The target is the alanine and proline rich membrane protein of Mycobacteriaceae.

Target sequence: MIAIAVAIGAWFRPAPKAEAPAAKTYSEQEVADAKKAVCDAYQRVDRALTATTSKGGGGQTNDDVLIGINVRLALTESAQYLRTRLAEQPATPLDLAEIVARASNAYQDLAIAQLGEAPQSELDEIVRTGDPSTSELKQACQ

Starting antibody Fv, numbered sequentially along each chain: VH: EVQLQQSGPELVKPGASVKMSCKASGYNNIFISFNWVKQSHGKSLEWIGRISPYYGTIFYNQKFKGKATLTVDKSSRTAHMELRSLTSADSALYFCVREISNLGPYEAYWGQGTTVTVSS VL: DILLTQSPAILSVSPGERVSFSCRASQSISKFLHWYQQRTNGSPRLVIKYVKLLESGIPSRFSGSGSGTDFTLSINSVESEDIADYYCQQDYSSSYTFGGGTKLEIK

Backbone model:
């Protein structure tokens, strides 16, 4: 019960209060390794999101529904995956950690709003607010 | 390898309507939206509107409400813009812009443009 | 509508010089500002997105800065292929607007 409750609680709560420490106590190599690990995780997220959004069929309505379901799954998993991988890398530069956190929040915000059938104006606002962060993350991990 | 193919030039009389097309090929992202932009003789750019097929939403610049009508044919992945009640002021180059804004990398790619010439 | 004012209308520089393009918004647009390049007889293409993020395939001599209401596009060593019109565009509001453009000429 306790182990299950802890795992479920992580899904319903924001990121842990204790942020990963800034890199000020870490060597250059430790910082570089942390950045590489976080960006490798981002590359997996980027591939997953690209693959799920690029599977447009011949315009069939059922295909669009299934693609939409997969996109929401991919957004939810991407948010959690990045948070988990960031938490494992305390030497991550503060700037990168902040970008990852904001991108993760945007993925989750969009997924939950879509599941809740939010009006288009709300969805547009979430995407518009989050696109700078997700674009910045891609550039930081080039 | 994304391609935007806009329909060819139009020479039309005042008062008529024109319908131009923009077909996206080579890339199938469900969050593609099509924007239309007018470029006037003096090089100014004016956004006309955006249509988002997946969300089923259309946004218009208020200046172009009643002038422009945006539609999309999802089966052929072709966006259309119809301009009605044409005057010489509508003579311009009209761009179709494919925009992807879905928490992936932001992308905006412009077609070659469709020239509309309104002459008496 | 959010007005974007670009200045100057024309920039004339020698090859290799640094050049800066100015765009001013009539209200704060945070970082929702993009820069486009349009060569003669060409379509606009995205150069910088969200103020400072370089678009793929654009040379690193291009950069962007600013926030709020004042934004700058810079080319640190101008080349002949950079001859073009440059436009800023905002998507802070659902009603997109463009600046009036700045023409870059090489002396």
């Amino acid at each position: 019960m306790i182990a299950i409750a802890v795992a479920i609680g992580a899904w319903f709560r924001p990121a842990p209060k204790a942020e990963a420490p800034a890199a000020k106590t870490y060597s250059e190599q430790e910082v570089a390794d942390a950045k590489k690990a976080v960006c490798d995780a981002y590359q997996r997220v980027d591939r997953a999101l690209t693959a799920t959004t690029s599977k447009g069929g011949g315009g069939q309505t059922n295909d669009d529904v299934l693609i939409g379901i997969n996109v929401r799954l991919a957004l939810t998993e991407s948010a959690q995956y990045l948070r988990t991988r960031l938490a494992e890398q305390p030497a991550t530069p503060l700037d990168l950690a902040e970008i990852v956190a904001r991108a993760s929040n945007a993925y989750q915000d969009l997924a939950i709003a879509q599941l809740g059938e939010a009006p288009q104006s709300e969805l547009d606002e979430i995407v518009r607010t989050g696109d700078p962060s997700t674009s910045e993350l891609k550039q930081a991990c080039q | 390898e994304v391609q935007l193919q806009q329909s060819g030039p139009e020479l039309v009389k005042p008062g008529a309507s024109v319908k131009m097309s923009c077909k996206a090929s080579g890339y199938n992202n469900i969050f593609i939206s099509f924007n239309w932009v007018k470029q006037s003789h003096g090089k100014s750019l004016e956004w006309i509107g955006r249509i988002s097929p997946y969300y089923g939403t259309i946004f218009y610049n208020q200046k172009f409400k009643g002038k422009a009508t945006l539609t999309v044919d999802k089966s052929s992945r072709t966006a259309h813009m119809e301009l009605r009640s044409l005057t010489s002021a509508d003579s311009a180059l009209y761009f179709c812009v494919r925009e992807i804004s879905n928490l992936g990398p932001y992308e905006a790619y412009w077609g070659q443009g469709t020239t509309v010439t309104v002459s008496s | 509508d959010i007005l974007l004012t670009q200045s100057p209308a024309i920039l004339s520089v020698s090859p290799g010089e640094r050049v800066s393009f100015s765009c001013r918004a009539s209200q704060s647009i945070s970082k929702f500002l993009h820069w486009y390049q349009q060569r003669t007889n060409g379509s606009p293409r995205l150069v910088i997105k969200y103020v400072k993020l370089l678009e793929s395939g654009i040379p690193s001599r291009f950069s962007g800065s600013g926030s709020g209401t004042d934004f700058t596009l810079s080319i640190n060593s101008v080349e002949s292929e950079d001859i073009a019109d440059y436009y800023c565009q905002q998507d802070y509001s659902s009603s997109y607007t463009f600046g009036g453009g700045t023409k870059l000429e090489i002396k």

Every structure here is modelled, and computation rather than measurement decides whether a change strengthens, weakens or maintains binding.

What happens with VH S101F, VL Y92E and VL S93E, given that VH Ser101 hydrogen-bonds to target Asp131 and both VL residues only graze target Arg128? Predicted binding is about the same, so the starting design remains the current lead. VH Phe101 trades the bond for packing on target Asp124 and Val127, while VL Glu92 bonds through its backbone to Arg128. Gains and losses may cancel.

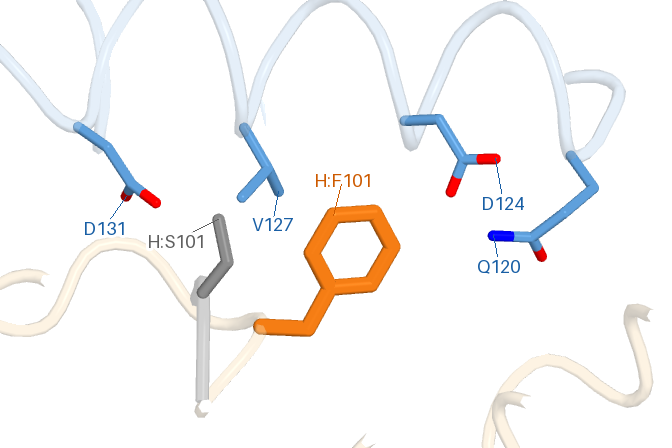
VH S101F near target Asp124, Val127 and Asp131, with the old side chain gray, the new one orange and target residues blue. These views use one predicted model apiece and draw its polar contacts as dashes; the text goes by what most predictions agree on, which may be fewer bonds.

How about VL F32Y with VL S94N, where Phe32 rests on target Arg128 and Pro132 and Ser94 has no stable contact? This is a better predicted binder and becomes the current lead. VL Tyr32 keeps the packing and hydrogen-bonds to the Arg128 backbone, and VL Asn94 also bonds to Arg128. These additions plausibly outweigh the loss of the bond from VH Ser101 to target Asp131.

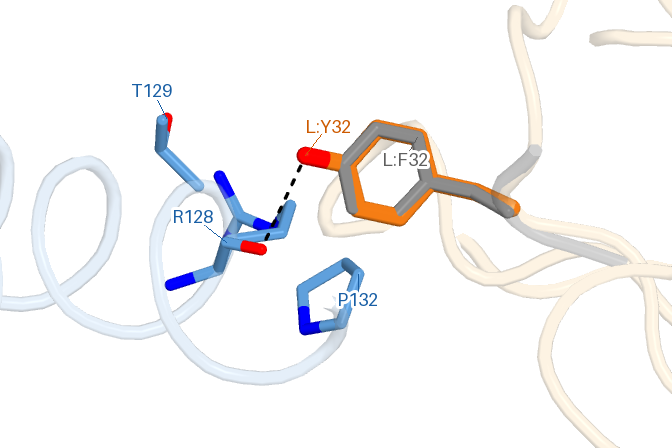
VL F32Y beside target Arg128 and Pro132.

What do VH I30V and VH Y55F do? Ile30 shares a backbone hydrogen bond with target Thr53 and touches Gly56 and Ile67; Tyr55 bonds to target Gln114 and lies against Gln120 and Leu123. The pair gives a far poorer predicted binder, with no reliable pose. The missing methyl or hydroxyl group could matter, but no contacts are available to explain the drop.

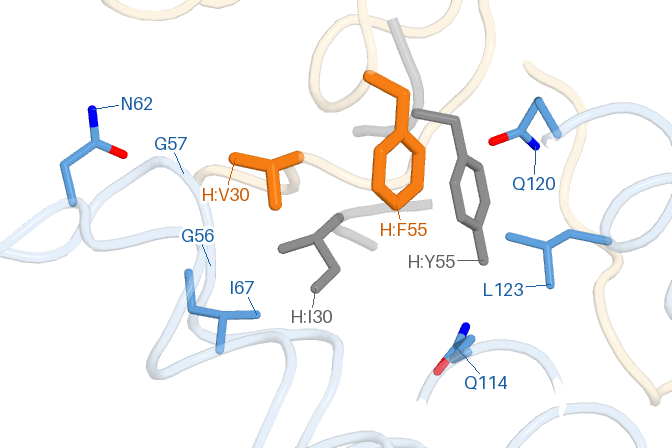
VH I30V and Y55F laid onto the earlier pose, near target Ile67, Gln114, Gln120 and Leu123.

And VH L103F with VL Y32V? VH Leu103 nestles among target Ala106, Tyr107, Leu110, Val127 and Gly130, its backbone bonded to Asp131 and Thr134, while VL Tyr32 holds target Arg128 and Pro132. The result is a poorer predicted binder. VH Phe103 occupies the same pocket without the backbone bonds, and VL Val32 only brushes Arg128. Lost hydrogen bonds at either site may be responsible.

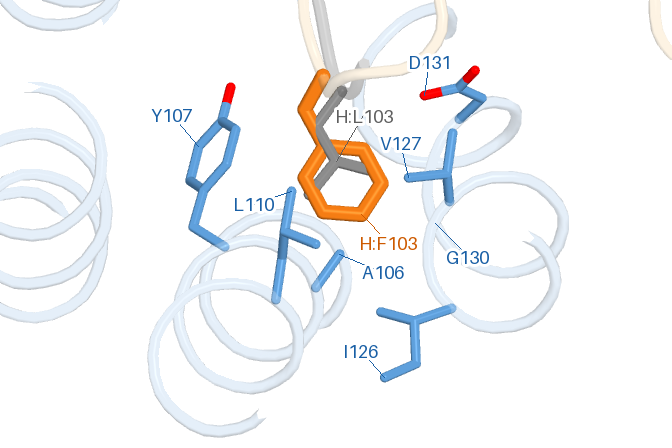
VH L103F among target Tyr107, Leu110, Ile126 and Val127.

What follows from VH R50F, VH Y106F and VL L53Q? VH Arg50 sits near the like-charged target Arg128, VH Tyr106 bonds through its backbone to target Ser135, and VL Leu53 covers target Ser135, Glu136 and Gln139. A far poorer predicted binder emerges, and it cannot be placed with confidence. Any relief of charge repulsion is evidently insufficient, though the cause of the decline is unclear.

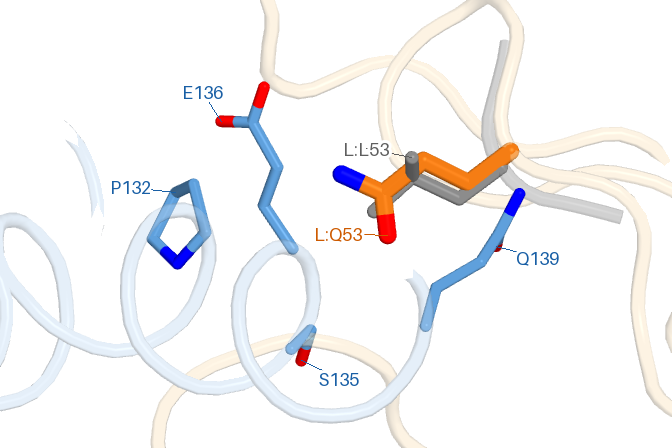
VL L53Q laid onto the earlier pose, near target Ser135, Glu136 and Gln139.

Where do VH I30D and VH G104A take us, with Ile30 against target Gly56 and Ile67, and the Gly104 backbone bonded to target Thr134? They make a far poorer predicted binder, again without a trustworthy pose. Aspartate may suit a nonpolar contact badly, or alanine may crowd a close backbone approach; this round cannot separate the two.

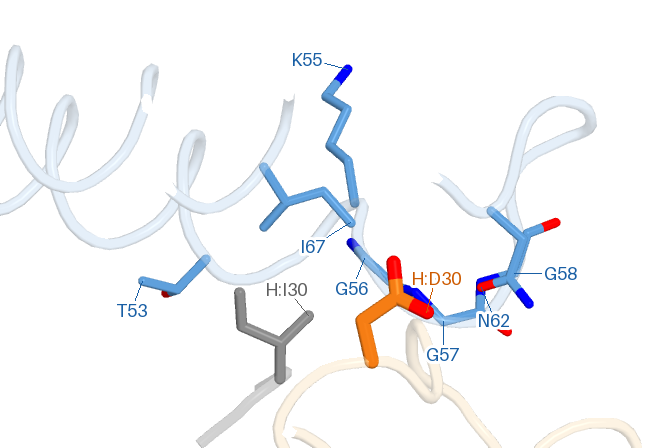
VH I30D laid onto the earlier pose, near target Thr53, Gly56 and Ile67.

How does the design respond to VH F31I, VH Y55K and VL Y32I? These rings respectively meet target Thr53 and Val71; Gln114, Gln120 and Leu123; and Arg128 and Pro132. The variant is a far poorer predicted binder. VH Ile31 and Lys55 hardly reach the target, and VL Ile32 touches Arg128 without a hydrogen bond. Thinning several contact patches together probably accounts for the fall.

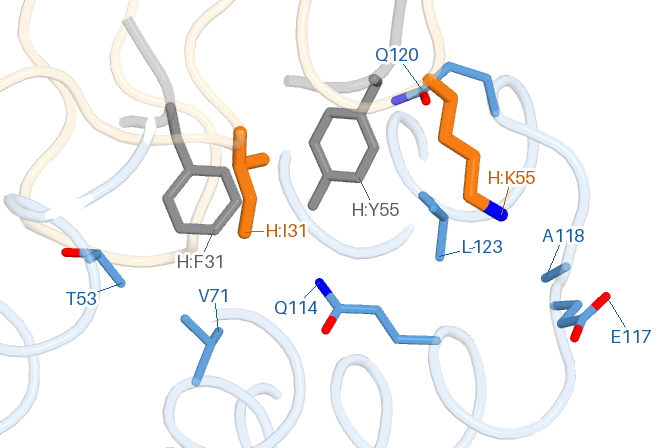
VH F31I and Y55K near target Thr53, Val71, Gln114 and Gln120.

What of VH R50H, VL Y50T and VL D91E? VH Arg50 and VL Asp91 lie near target Arg128, and VL Tyr50 spreads across target Asp131, Pro132 and Ser135. Together they yield a far poorer predicted binder whose placement is uncertain. Threonine may be too small to replace the ring, but no contacts confirm this.

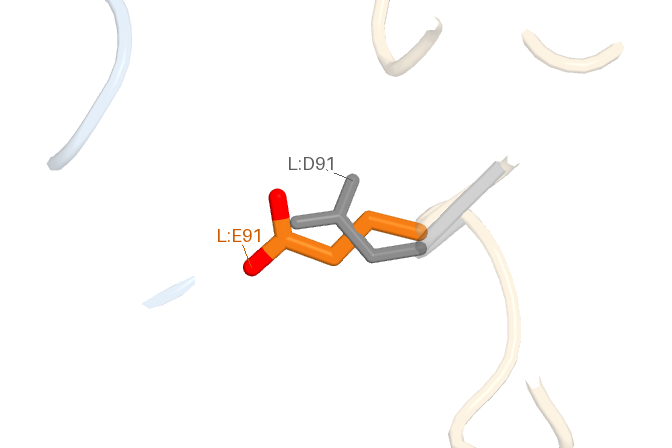
VL D91E laid onto the earlier pose, with no target residue close enough to draw.

What comes of VH N102F, VL Y32N and VL N94E? VH Asn102 skims target Leu110, Val127 and Asp131, while both VL residues hydrogen-bond to target Arg128. Here we get a far better predicted binder, which takes over as the current lead.

VH Phe102 packs against target Thr53, Val71 and Leu110, and VL Asn32 preserves the bond to the Arg128 backbone. VL Glu94 loses its bond and sits near the like-charged target Asp124. Elsewhere, VH Ser101 and VL Tyr50 bond to target Asp131, and VL Lys52 forms a salt bridge with target Glu136. Covering a largely nonpolar patch with a ring is the likeliest benefit, although no substitution is tested alone.

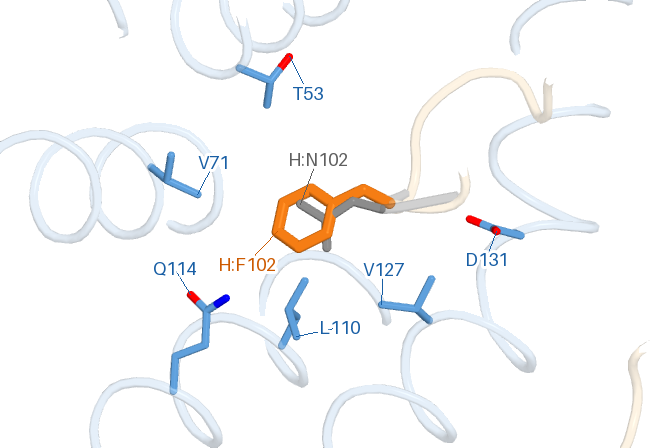
VH N102F near target Thr53, Val71 and Leu110.

What about VH N29Q, VL L53P and VL L54Y? VH Asn29 hydrogen-bonds to target Thr53, VL Leu53 lies along target Ser135, Glu136 and Gln139, and the VL Leu54 backbone bonds to Gln139. This combination is a far poorer predicted binder, lacking a dependable pose. Proline might distort CDR-L2, or glutamine overshoot Thr53, but both ideas are conjecture.

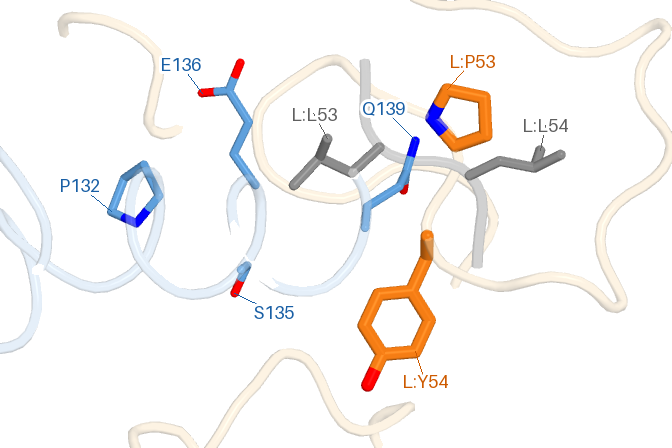
VL L53P and L54Y laid onto the earlier pose, near target Glu136 and Gln139.

How do VH Y106L and VL Y50V fare, when VH Tyr106 bonds through its backbone to target Ser135 and VL Tyr50 both covers and bonds to target Asp131? They produce a far poorer predicted binder. The pose shifts: VH Leu106 keeps the backbone bond, but VL Val50 leaves Asp131 and touches target Pro132 and Glu136. As in the round with threonine there, losing VL Tyr50 is a reasonable suspect.

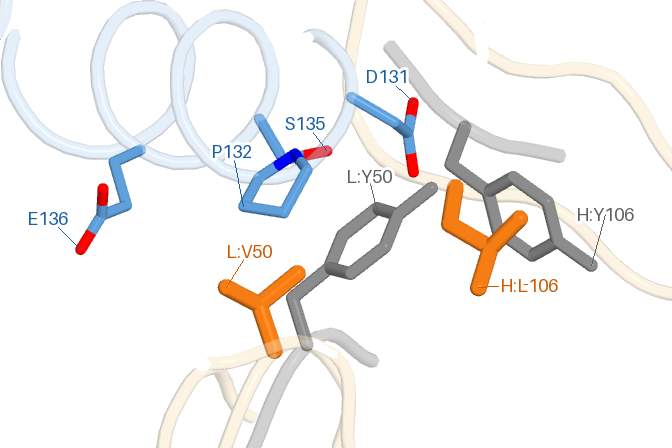
VL Y50V and VH Y106L near target Asp131, Pro132, Ser135 and Glu136.

What does VH P105F do alone, replacing a proline that rests on target Lys138? It gives a better predicted binder, now the current lead. The ring reaches target Leu49 and Thr50, and VH Phe102 gains target Leu75. VH Ser52 and Thr57 bond to target Gln120, while VH Tyr55, Ser101 and Leu103 give up bonds to target Gln114 or Asp131. The gain belongs to this substitution, probably through wider hydrophobic packing.

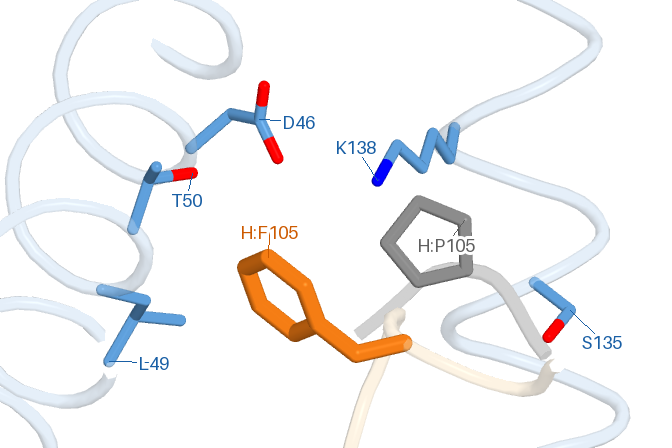
VH P105F near target Leu49, Thr50 and Lys138.

What changes with VH S101L and VH Y106W, now that Ser101 just grazes target Val127 and Tyr106 scarcely meets target Asp131 and Ser135? A better predicted binder results and is adopted as the current lead. VH Leu101 packs on target Asp124, Val127 and Arg128, and VL Tyr96 gains a hydrogen bond to Arg128. VH Trp106 makes little contact, so leucine seems the likelier contributor. Phenylalanine at 101 brought no net gain earlier, but it had different partners and a bond to displace.

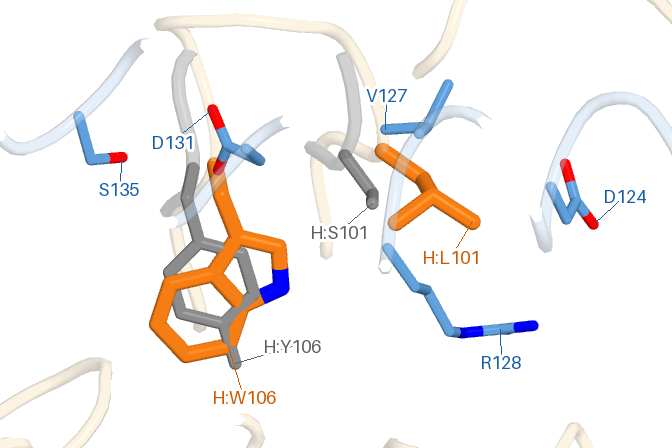
VH S101L and Y106W near target Asp124, Val127, Arg128 and Asp131.

And what of VH Y54S, VH L103V and VL L54G? VH Tyr54 touches target Asp64, VH Leu103 fills its pocket, and the VL Leu54 backbone bonds to target Gln139. Predicted binding is essentially unchanged, and the current lead stays. VH Ser54 loses contact, VH Val103 retains target Tyr107, Val127 and Thr134, and VL Gly54 keeps the bond, which needs no side chain. Bonds to target Gln120 disappear, and the contacts do not explain why these losses cost so little.

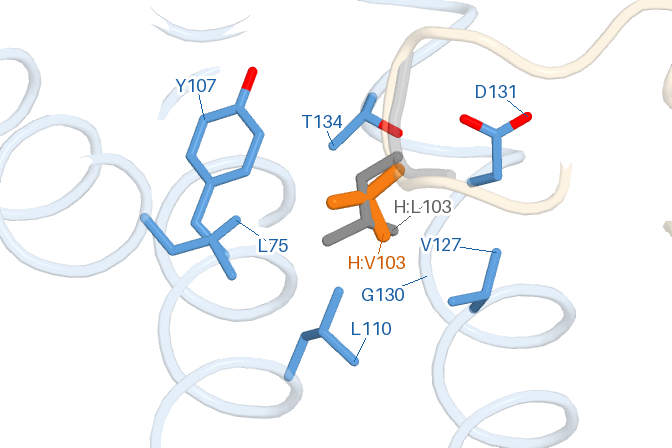
VH L103V among target Tyr107, Val127 and Thr134.

The best design carries VH S101L, N102F, P105F and Y106W with VL F32N and S94E. It is a far better predicted binder than the start, with a confidently modelled interface.

Its sequence: VH: EVQLQQSGPELVKPGASVKMSCKASGYNNIFISFNWVKQSHGKSLEWIGRISPYYGTIFYNQKFKGKATLTVDKSSRTAHMELRSLTSADSALYFCVREILFLGFWEAYWGQGTTVTVSS VL: DILLTQSPAILSVSPGERVSFSCRASQSISKNLHWYQQRTNGSPRLVIKYVKLLESGIPSRFSGSGSGTDFTLSINSVESEDIADYYCQQDYSESYTFGGGTKLEIK

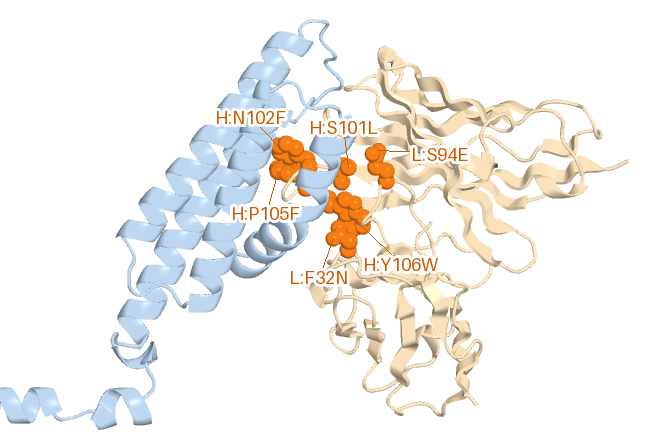
The final complex, with the target pale blue, the binder pale orange and side chains that differ from the start as orange spheres.

So what does this target want? The predictions favor a hydrophobic CDR-H3 laid against its helices: leucine at VH 101 over target Val127, phenylalanine at VH 102 on target Val71, Leu75 and Leu110, an aliphatic residue at VH 103 beside target Tyr107, and phenylalanine at VH 105 on target Leu49 and Thr50. Around this core they favor tyrosine or asparagine at VL 32 to bond to the target's Arg128 backbone, VL Tyr50 on target Asp131, and VL Lys52 opposite target Glu136.

They also favor keeping VH Asn29, Ile30 and Phe31 by target Thr53, along with VH Arg50, Tyr55, Gly104 and VL Leu53, though these were changed only in combination. With the same caution, they argue against valine or isoleucine at VL 32, small side chains at VL 50, and a ring at VH 103.